Student: The target is a UBA/THIF-type NAD/FAD binding protein (MOCS3, UBA4, moeB) from Nitrososphaerota: MCGRNRGKRTFSVTPTYHVALNVDDITSIAKDRGFIVENLGDLGISMRTNDISVSFMKSGSAVLVGPKDEQEATSLYKDLLGVKSIITEHKNI

The starting nanobody, numbered sequentially, is: QVQLVESGGGLVQAGGSLRLSCAASGFTFDPVIEAWYRQAPGKEREWVAAIIPFSSDKKYADSVKGRFTISRDNAKNTVYLQMNSLKPEDTAVYYCYVLSFDSYWGQGTQVTVSA

Structure prediction before any mutation:
Amino acid sequence: MCGRNRGKRTFSVTPTYHVALNVDDITSIAKDRGFIVENLGDLGISMRTNDISVSFMKSGSAVLVGPKDEQEATSLYKDLLGVKSIITEHKNI
Amino acid sequence: QVQLVESGGGLVQAGGSLRLSCAASGFTFDPVIEAWYRQAPGKEREWVAAIIPFSSDKKYADSVKGRFTISRDNAKNTVYLQMNSLKPEDTAVYYCYVLSFDSYWGQGTQVTVSA
């Protein structure tokens, strides 16, 4: 079906730490970068430009369409997540 | 263009089961998220279940965990929602949602659960 080399590539990013999404902060960062944002309710949040689509799940995992390679996808993930999406360490033993 | 057609809704007694289908038609897309949402009268639309085709991961709202199952049939390009142990609180219009590069919504199918 997809026989073209020029199709957009899909990447999955799963954080190695607990991530609590700050949806307002991610929305602000995305809009500042020219993304159109769609709230997915309790599922998460998605955003897109003409060339890039990023969907954050509530768990902090994401699916990205359009980055050239995994390095660019990971870099974009980190940039959009920002510093205010808190990595919550489990406090009890 | 892409069309999403929901079916399988109806009237059922509490404790019963229904299976919703969402058939996609049009040109083939690589979906990123396939989901079900629902909206009860006077309430906001809420997310129910999702499948991430790339990883085959499935996610559920807390209110439906253990009762509802999302699945897909790749050959038929169809997404299903198996709803078991239905409660009156599950009464709503159920909408199919697909995110590829763009987002698409079905027109909805009514589910009514009587006491």

Tutor: None of these binders has been made or tested, so every structure and binding effect is a prediction.

Student: I'm deciding whether to order Y97N+F101T. Does it bind better or worse than the starting design, our template?

Tutor: Far worse, by prediction. In CDR3, Y97 hydrogen-bonds to target E38 and rests on L40, while F101 nestles among target K8, N50 to S53 and V65. With both rings replaced by small polar groups, the complex has no reliable arrangement. Either loss could be responsible.

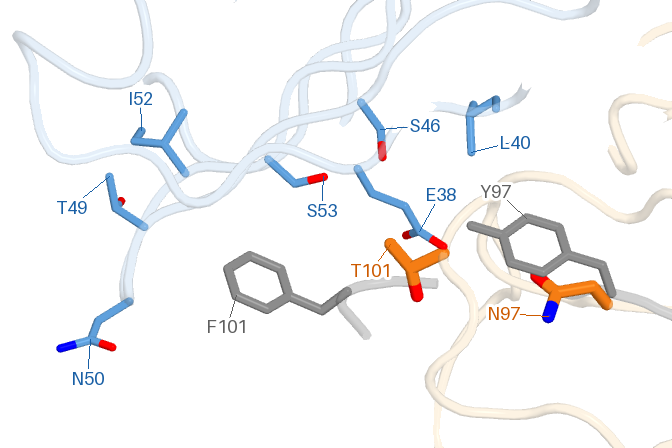
Y97N+F101T overlaid on the template's pose near target E38, L40 and I52, with old side chains gray, new ones orange and target residues blue. These views use one predicted model apiece and draw its polar contacts as dashes; only those that persist from model to model count as bonds in the text.

Student: Is A50M+Y97N worse at binding than the template?

Tutor: Yes, predicted binding is much worse. A50 in CDR2 sits against target L43, where methionine may be too long, and Y97 again loses its ring. No clear binding mode emerges to distinguish these explanations.

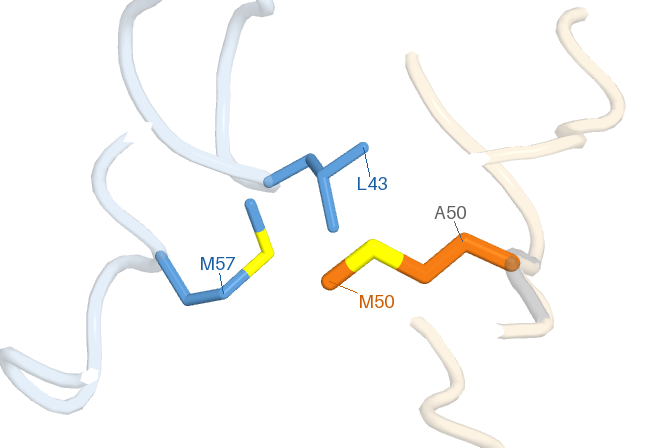
A50M overlaid on the template's pose beside target L43 and M57.

Student: How does T28V+I33T affect complex formation?

Tutor: It is predicted to be strongly disfavoured, with no dependable pose. Both mutations are in CDR1. T28 has no lasting contact, whereas I33 leans on target M57. I suspect the smaller, more polar threonine weakens that hydrophobic contact, though T28V may contribute.

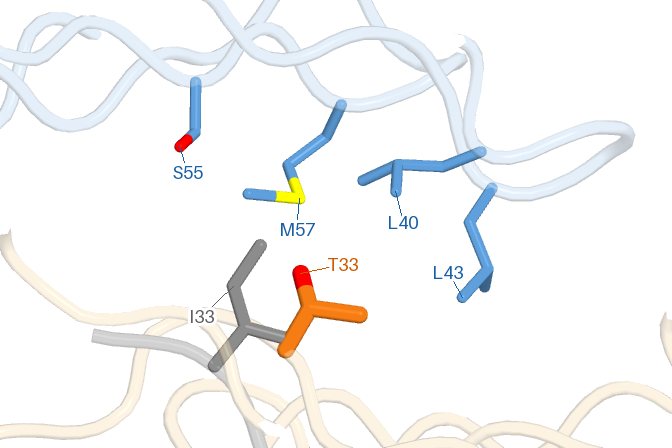
I33T with target L40, L43, S55 and M57.

Student: What's the likely effect of A50M+L99V?

Tutor: Likely a large loss in binding, and the placement becomes uncertain. L99 in CDR3 only grazes target S46 and S55, so shortening it seems to sacrifice little. That points toward methionine crowding target L43, but A50M never appears alone.

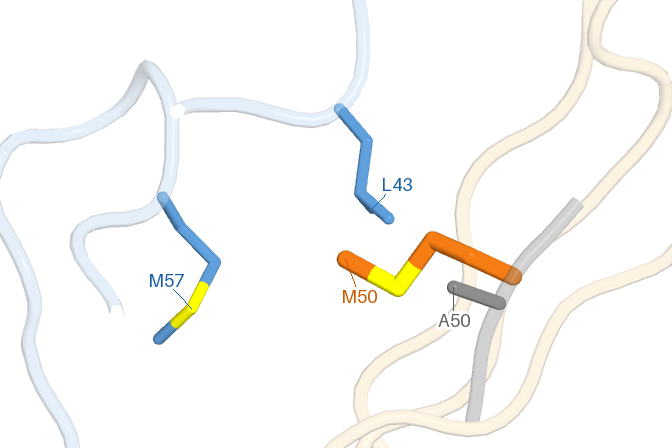
A50M with target L43 and M57.

Student: Does binding survive D30P+L99K intact?

Tutor: Yes, and it is predicted to improve, so this becomes the template. Neither aspartate nor proline at CDR1 position 30 holds a steady contact here. K99 exchanges leucine's light touch for a position near target R48, a like charge. These contacts don't explain the gain.

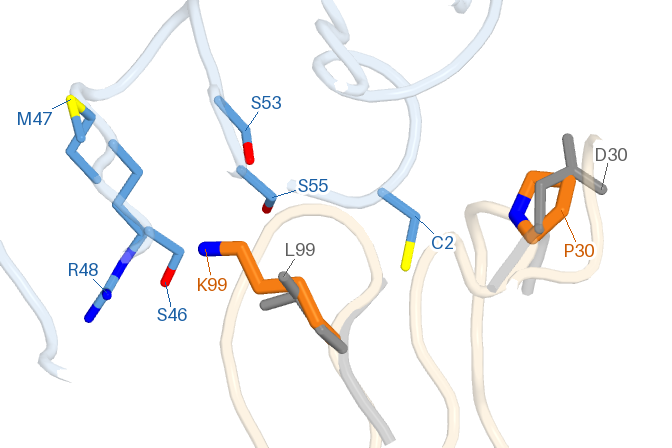
D30P+L99K with target C2, S46, R48, S53 and S55.

Student: Would Y97F+D102N be a better or worse binder to order?

Tutor: Neither, it's predicted to be about the same, and the template stays. F97 keeps the contact with target L40 but cannot hydrogen-bond to E38. In CDR3, neutral N102 gives up the salt bridge to target R48. Framework Y37 loses its packing against target L40, while binder T28 gains a backbone hydrogen bond to target N5. The lost polar links seem dispensable here, unless that gain offsets them.

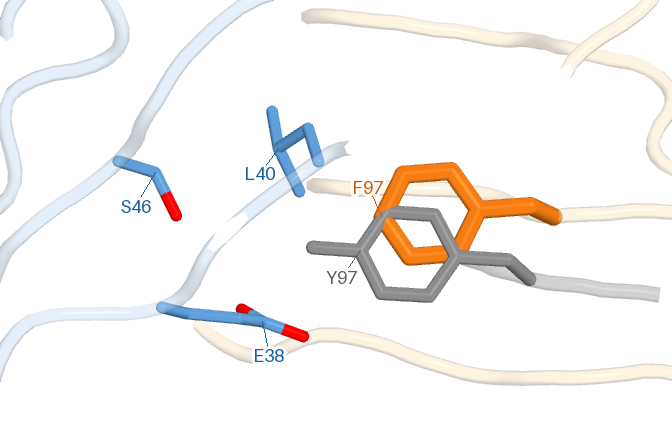
Y97F with target E38, L40 and S46.

Student: Does F29V+K99A bind worse than the template?

Tutor: Yes, worse in the prediction. F29 in CDR1 lies against target N5, K8 and V65, whereas valine just brushes R6 and V65. A99 escapes the like charge but makes no stable contact. Binder Y97 also stops packing on target E38, though F101 gains a backbone hydrogen bond to target S53. Losing F29's broad surface is a plausible cause, inseparable here from K99A.

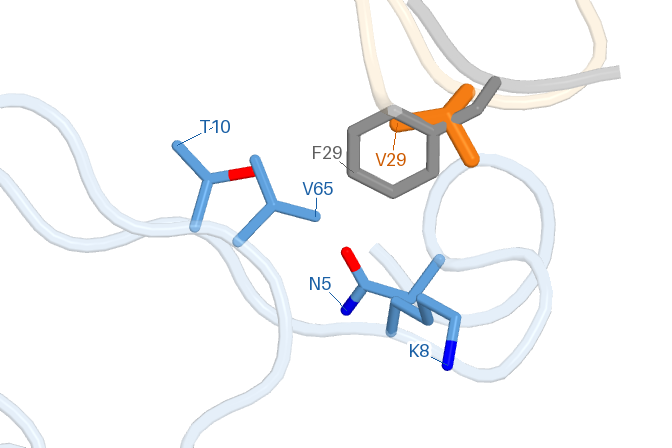
F29V with target N5, K8, T10 and V65.

Student: What do you predict for complex formation with A50F+F101S?

Tutor: It is expected to be heavily disfavoured, with no convincing docking. Phenylalanine adds bulk where A50 meets target L43, and serine removes the ring lodged among target K8, T49 to S53 and V65. One site may be overfilled and the other left hollow.

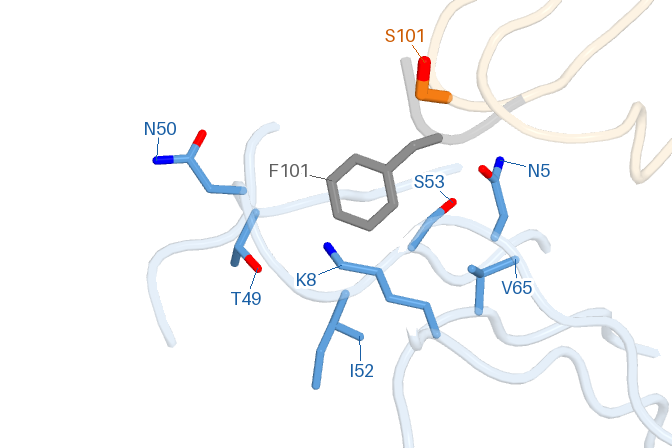
F101S with target K8, N50, I52, S53 and V65.

Student: What is I52R+Y97D likely to do?

Tutor: Likely a steep loss in binding. Binder I52, in CDR2, touches target M57, a hydrophobic partner poorly suited to a charge. D97 would bring a negative charge toward target E38 and remove the ring from L40. Both explanations are inferences, since the pose is unresolved.

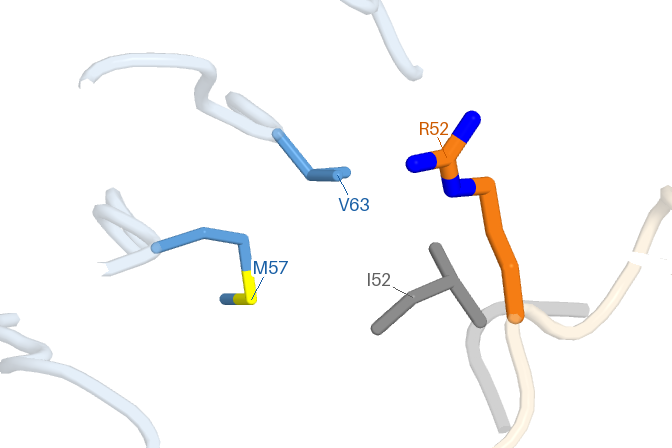
I52R overlaid on the template's pose near target M57 and V63.

Student: Does binding hold up with Y97I+F101S?

Tutor: No, it is predicted to weaken sharply, without a trustworthy pose. Isoleucine stays hydrophobic but lacks tyrosine's reach toward target E38 and its flat face for L40. Serine again probably leaves the site around target I52 and V65 unfilled. Every design so far lacking F101 fares badly, though each carries another mutation.

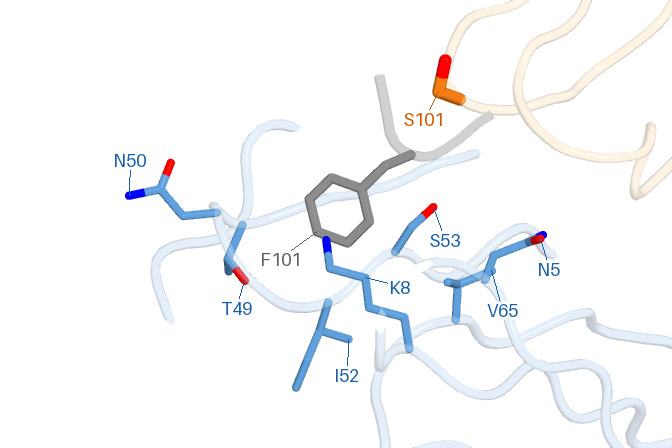
F101S with target K8, T49, I52, S53 and V65.

Student: I'm considering ordering F29Y+I33D. Better or worse?

Tutor: Much worse, as modelled, and no pose stands out. Tyrosine keeps the ring that meets target N5, K8 and V65, adding only a hydroxyl. Aspartate puts a charge where I33 touches target M57. That looks the harsher change, although the hydroxyl could also fit badly.

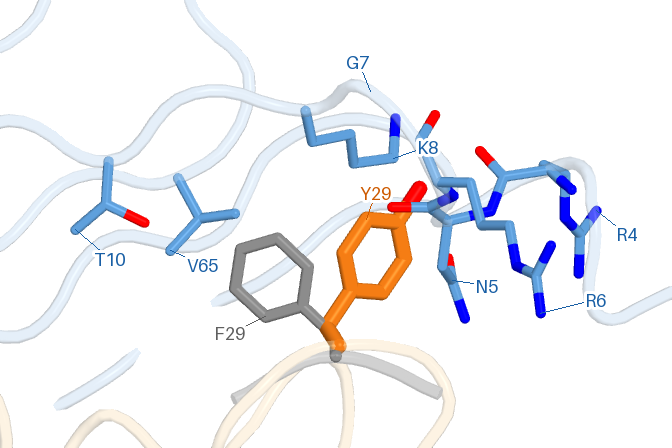
F29Y overlaid on the template's pose near target N5, K8 and V65.

Student: Is I33N+D102G a worse binder than the template?

Tutor: Yes, far worse by prediction, with no settled complex. Asparagine makes the contact with target M57 polar, and glycine removes the salt bridge to target R48. An earlier design tolerates losing that bridge, so I suspect I33N, though glycine might also loosen CDR3.

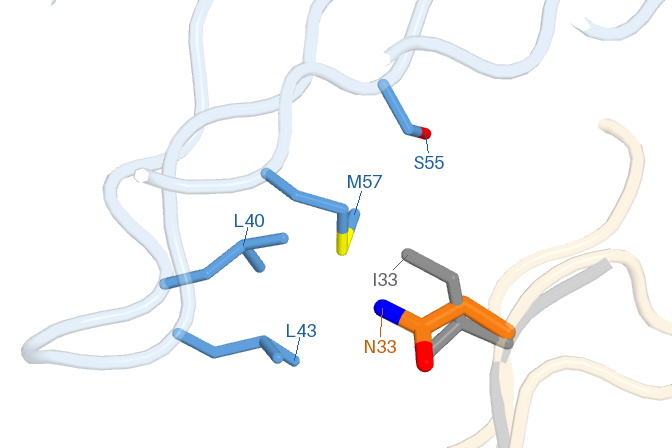
I33N overlaid on the template's pose near target L43, S55 and M57.

Student: Predict the outcome of F54R+Y97F on complex formation.

Tutor: It is predicted to be essentially unaffected, so the template stays. F54 in CDR2 rests on target T10 and S12. Arginine keeps touching T10 and hydrogen-bonds to its backbone and to S12, so this polar patch seems to accept either chemistry. F97 again keeps target L40 and lets go of E38.

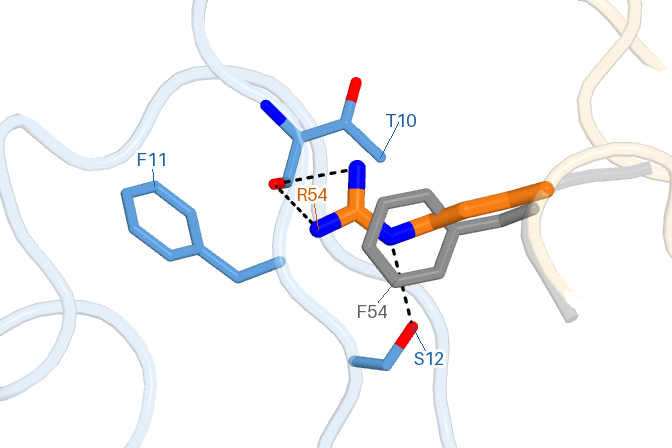
F54R with target T10, F11 and S12.

Student: What's the likely effect of F29D+Y97R?

Tutor: Likely a large loss in binding. D29 forms a salt bridge with target R6, and R97 forms one with target E38, plus a hydrogen bond to the N39 backbone. But the aromatic packing against target N5, K8, V65 and L40 is gone. Exposed charge pairs compete with water and apparently cannot replace it.

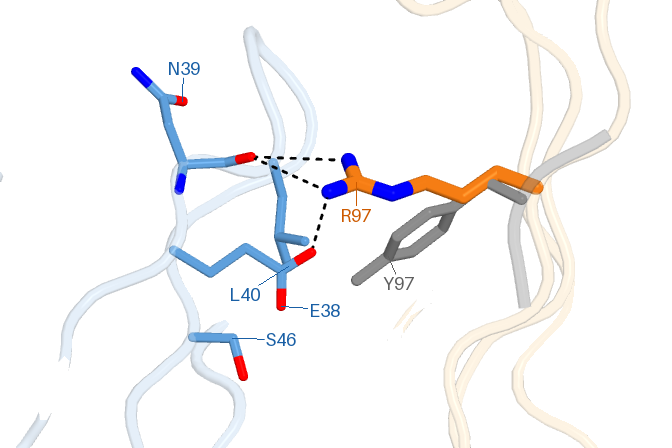
Y97R with target E38, N39, L40 and S46.

Student: Does binding survive F54L+K99R?

Tutor: Yes, and predicted binding improves, making this the new template. Where lysine sits near the like charge of target R48, R99 forms a salt bridge with target E38, lies against S46, and hydrogen-bonds to S53 and the M47 backbone. Binder F101 and D102 now pack against target R48, and F101's backbone bonds to target S53, while Y97 withdraws from target E38. L54 keeps target S12 but loses T10. Arginine's branched head, able to donate several hydrogen bonds, probably drives the gain, though F54L may share the credit.

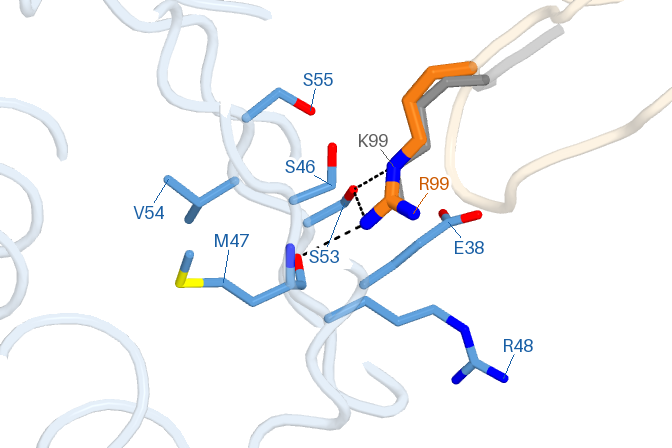
K99R with target E38, S46, M47, R48 and S53.

Student: If I order P30D+I52M, should I expect better or worse binding?

Tutor: Better, by prediction, and it becomes the template. The restored aspartate now forms a salt bridge with target R4 and hydrogen-bonds to N5 through both side chain and backbone, whereas proline has no steady contact. Nearby, binder T28 makes a backbone-to-backbone bond with target N5, and F29 meets target R6. M52 settles against target M57, which isoleucine only skims in the previous template. Either mutation could help. D30 makes none of these contacts in the starting design, so its role seems to depend on context.

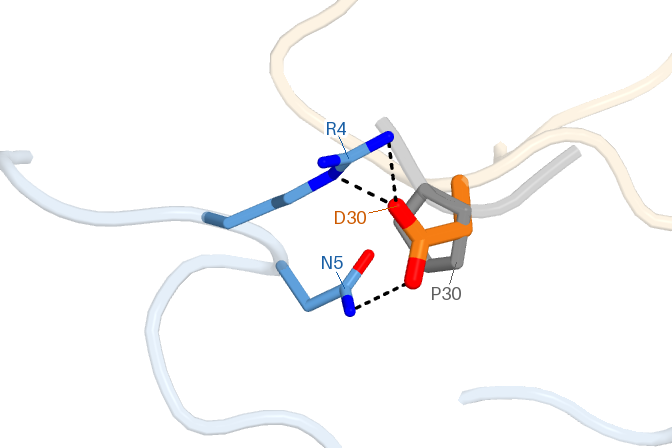
P30D with target R4 and N5.

Student: Is A35R+Y97F worse than the template?

Tutor: Yes, predicted binding is far worse, with no credible pose. A35 in CDR1 lightly touches target L43, and Y97 now contacts only target L40. Since designs with Y97F hold up on an earlier template, the likelier cause is a long, charged arginine forced beside that leucine.

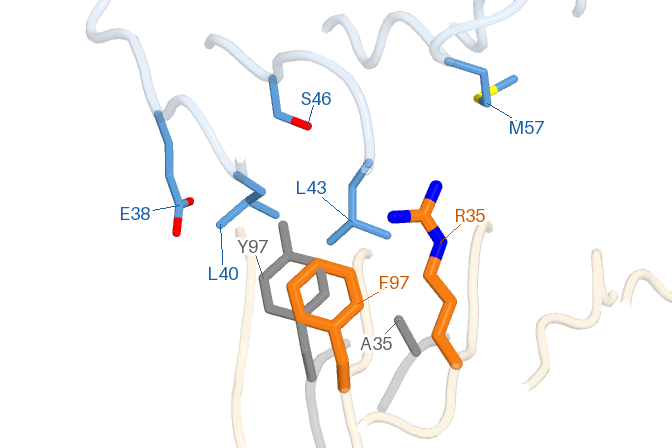
A35R+Y97F with target E38, L40, L43 and M57.

Student: And complex formation with D30P+Y97M?

Tutor: It is predicted to be disfavoured. Proline has neither a charge nor a backbone NH, and the links to target R4 and N5 vanish, along with binder T28's bond to N5 and F29's contact with R6. M97 scarcely reaches target L40. R99 gains a hydrogen bond to target S55, apparently too little to compensate. Either mutation may account for the drop.

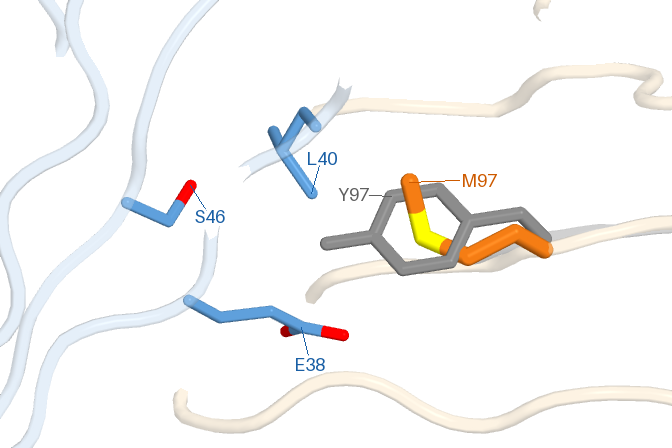
Y97M with target E38, L40 and S46.

Student: Which design is best overall?

Tutor: The one carrying I52M+F54L+L99R relative to the start, with D30 restored. It is predicted to bind far better than the starting design, with a confidently modelled interface: QVQLVESGGGLVQAGGSLRLSCAASGFTFDPVIEAWYRQAPGKEREWVAAIMPLSSDKKYADSVKGRFTISRDNAKNTVYLQMNSLKPEDTAVYYCYVRSFDSYWGQGTQVTVSA

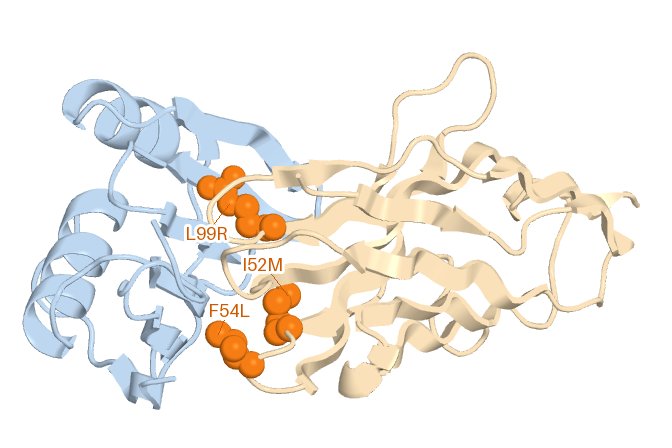
The final complex, with the target pale blue, the binder pale orange and side chains differing from the start as orange spheres.

Student: So what does this target want from a binder?

Tutor: The predictions favor aromatic and hydrophobic packing supported by well-placed charges, with the caveat that mutations come in pairs. They favor keeping F101 among target K8, I52 and V65, F29 against target N5, R6 and K8, and a ring at binder position 97 over target L40. Target M57 appears to want hydrophobic partners, binder I33 and M52, while target L43 suits small ones, A35 and A50. Framework Y37 and W47 also cover target L40 and L43.

Among polar contacts, they favor R99 reaching target E38, M47 and S53, and, in the final context, D30 facing target R4 and N5. Binder S103 and W105 add hydrogen bonds to target E38. Position 54 seems permissive, and D102's salt bridge may be optional.

They argue against bulk beside target L43, polar replacements for binder I33 or I52, and trading the binder's contact rings for small or charged side chains at 29, 97 or 101, even when a new salt bridge results.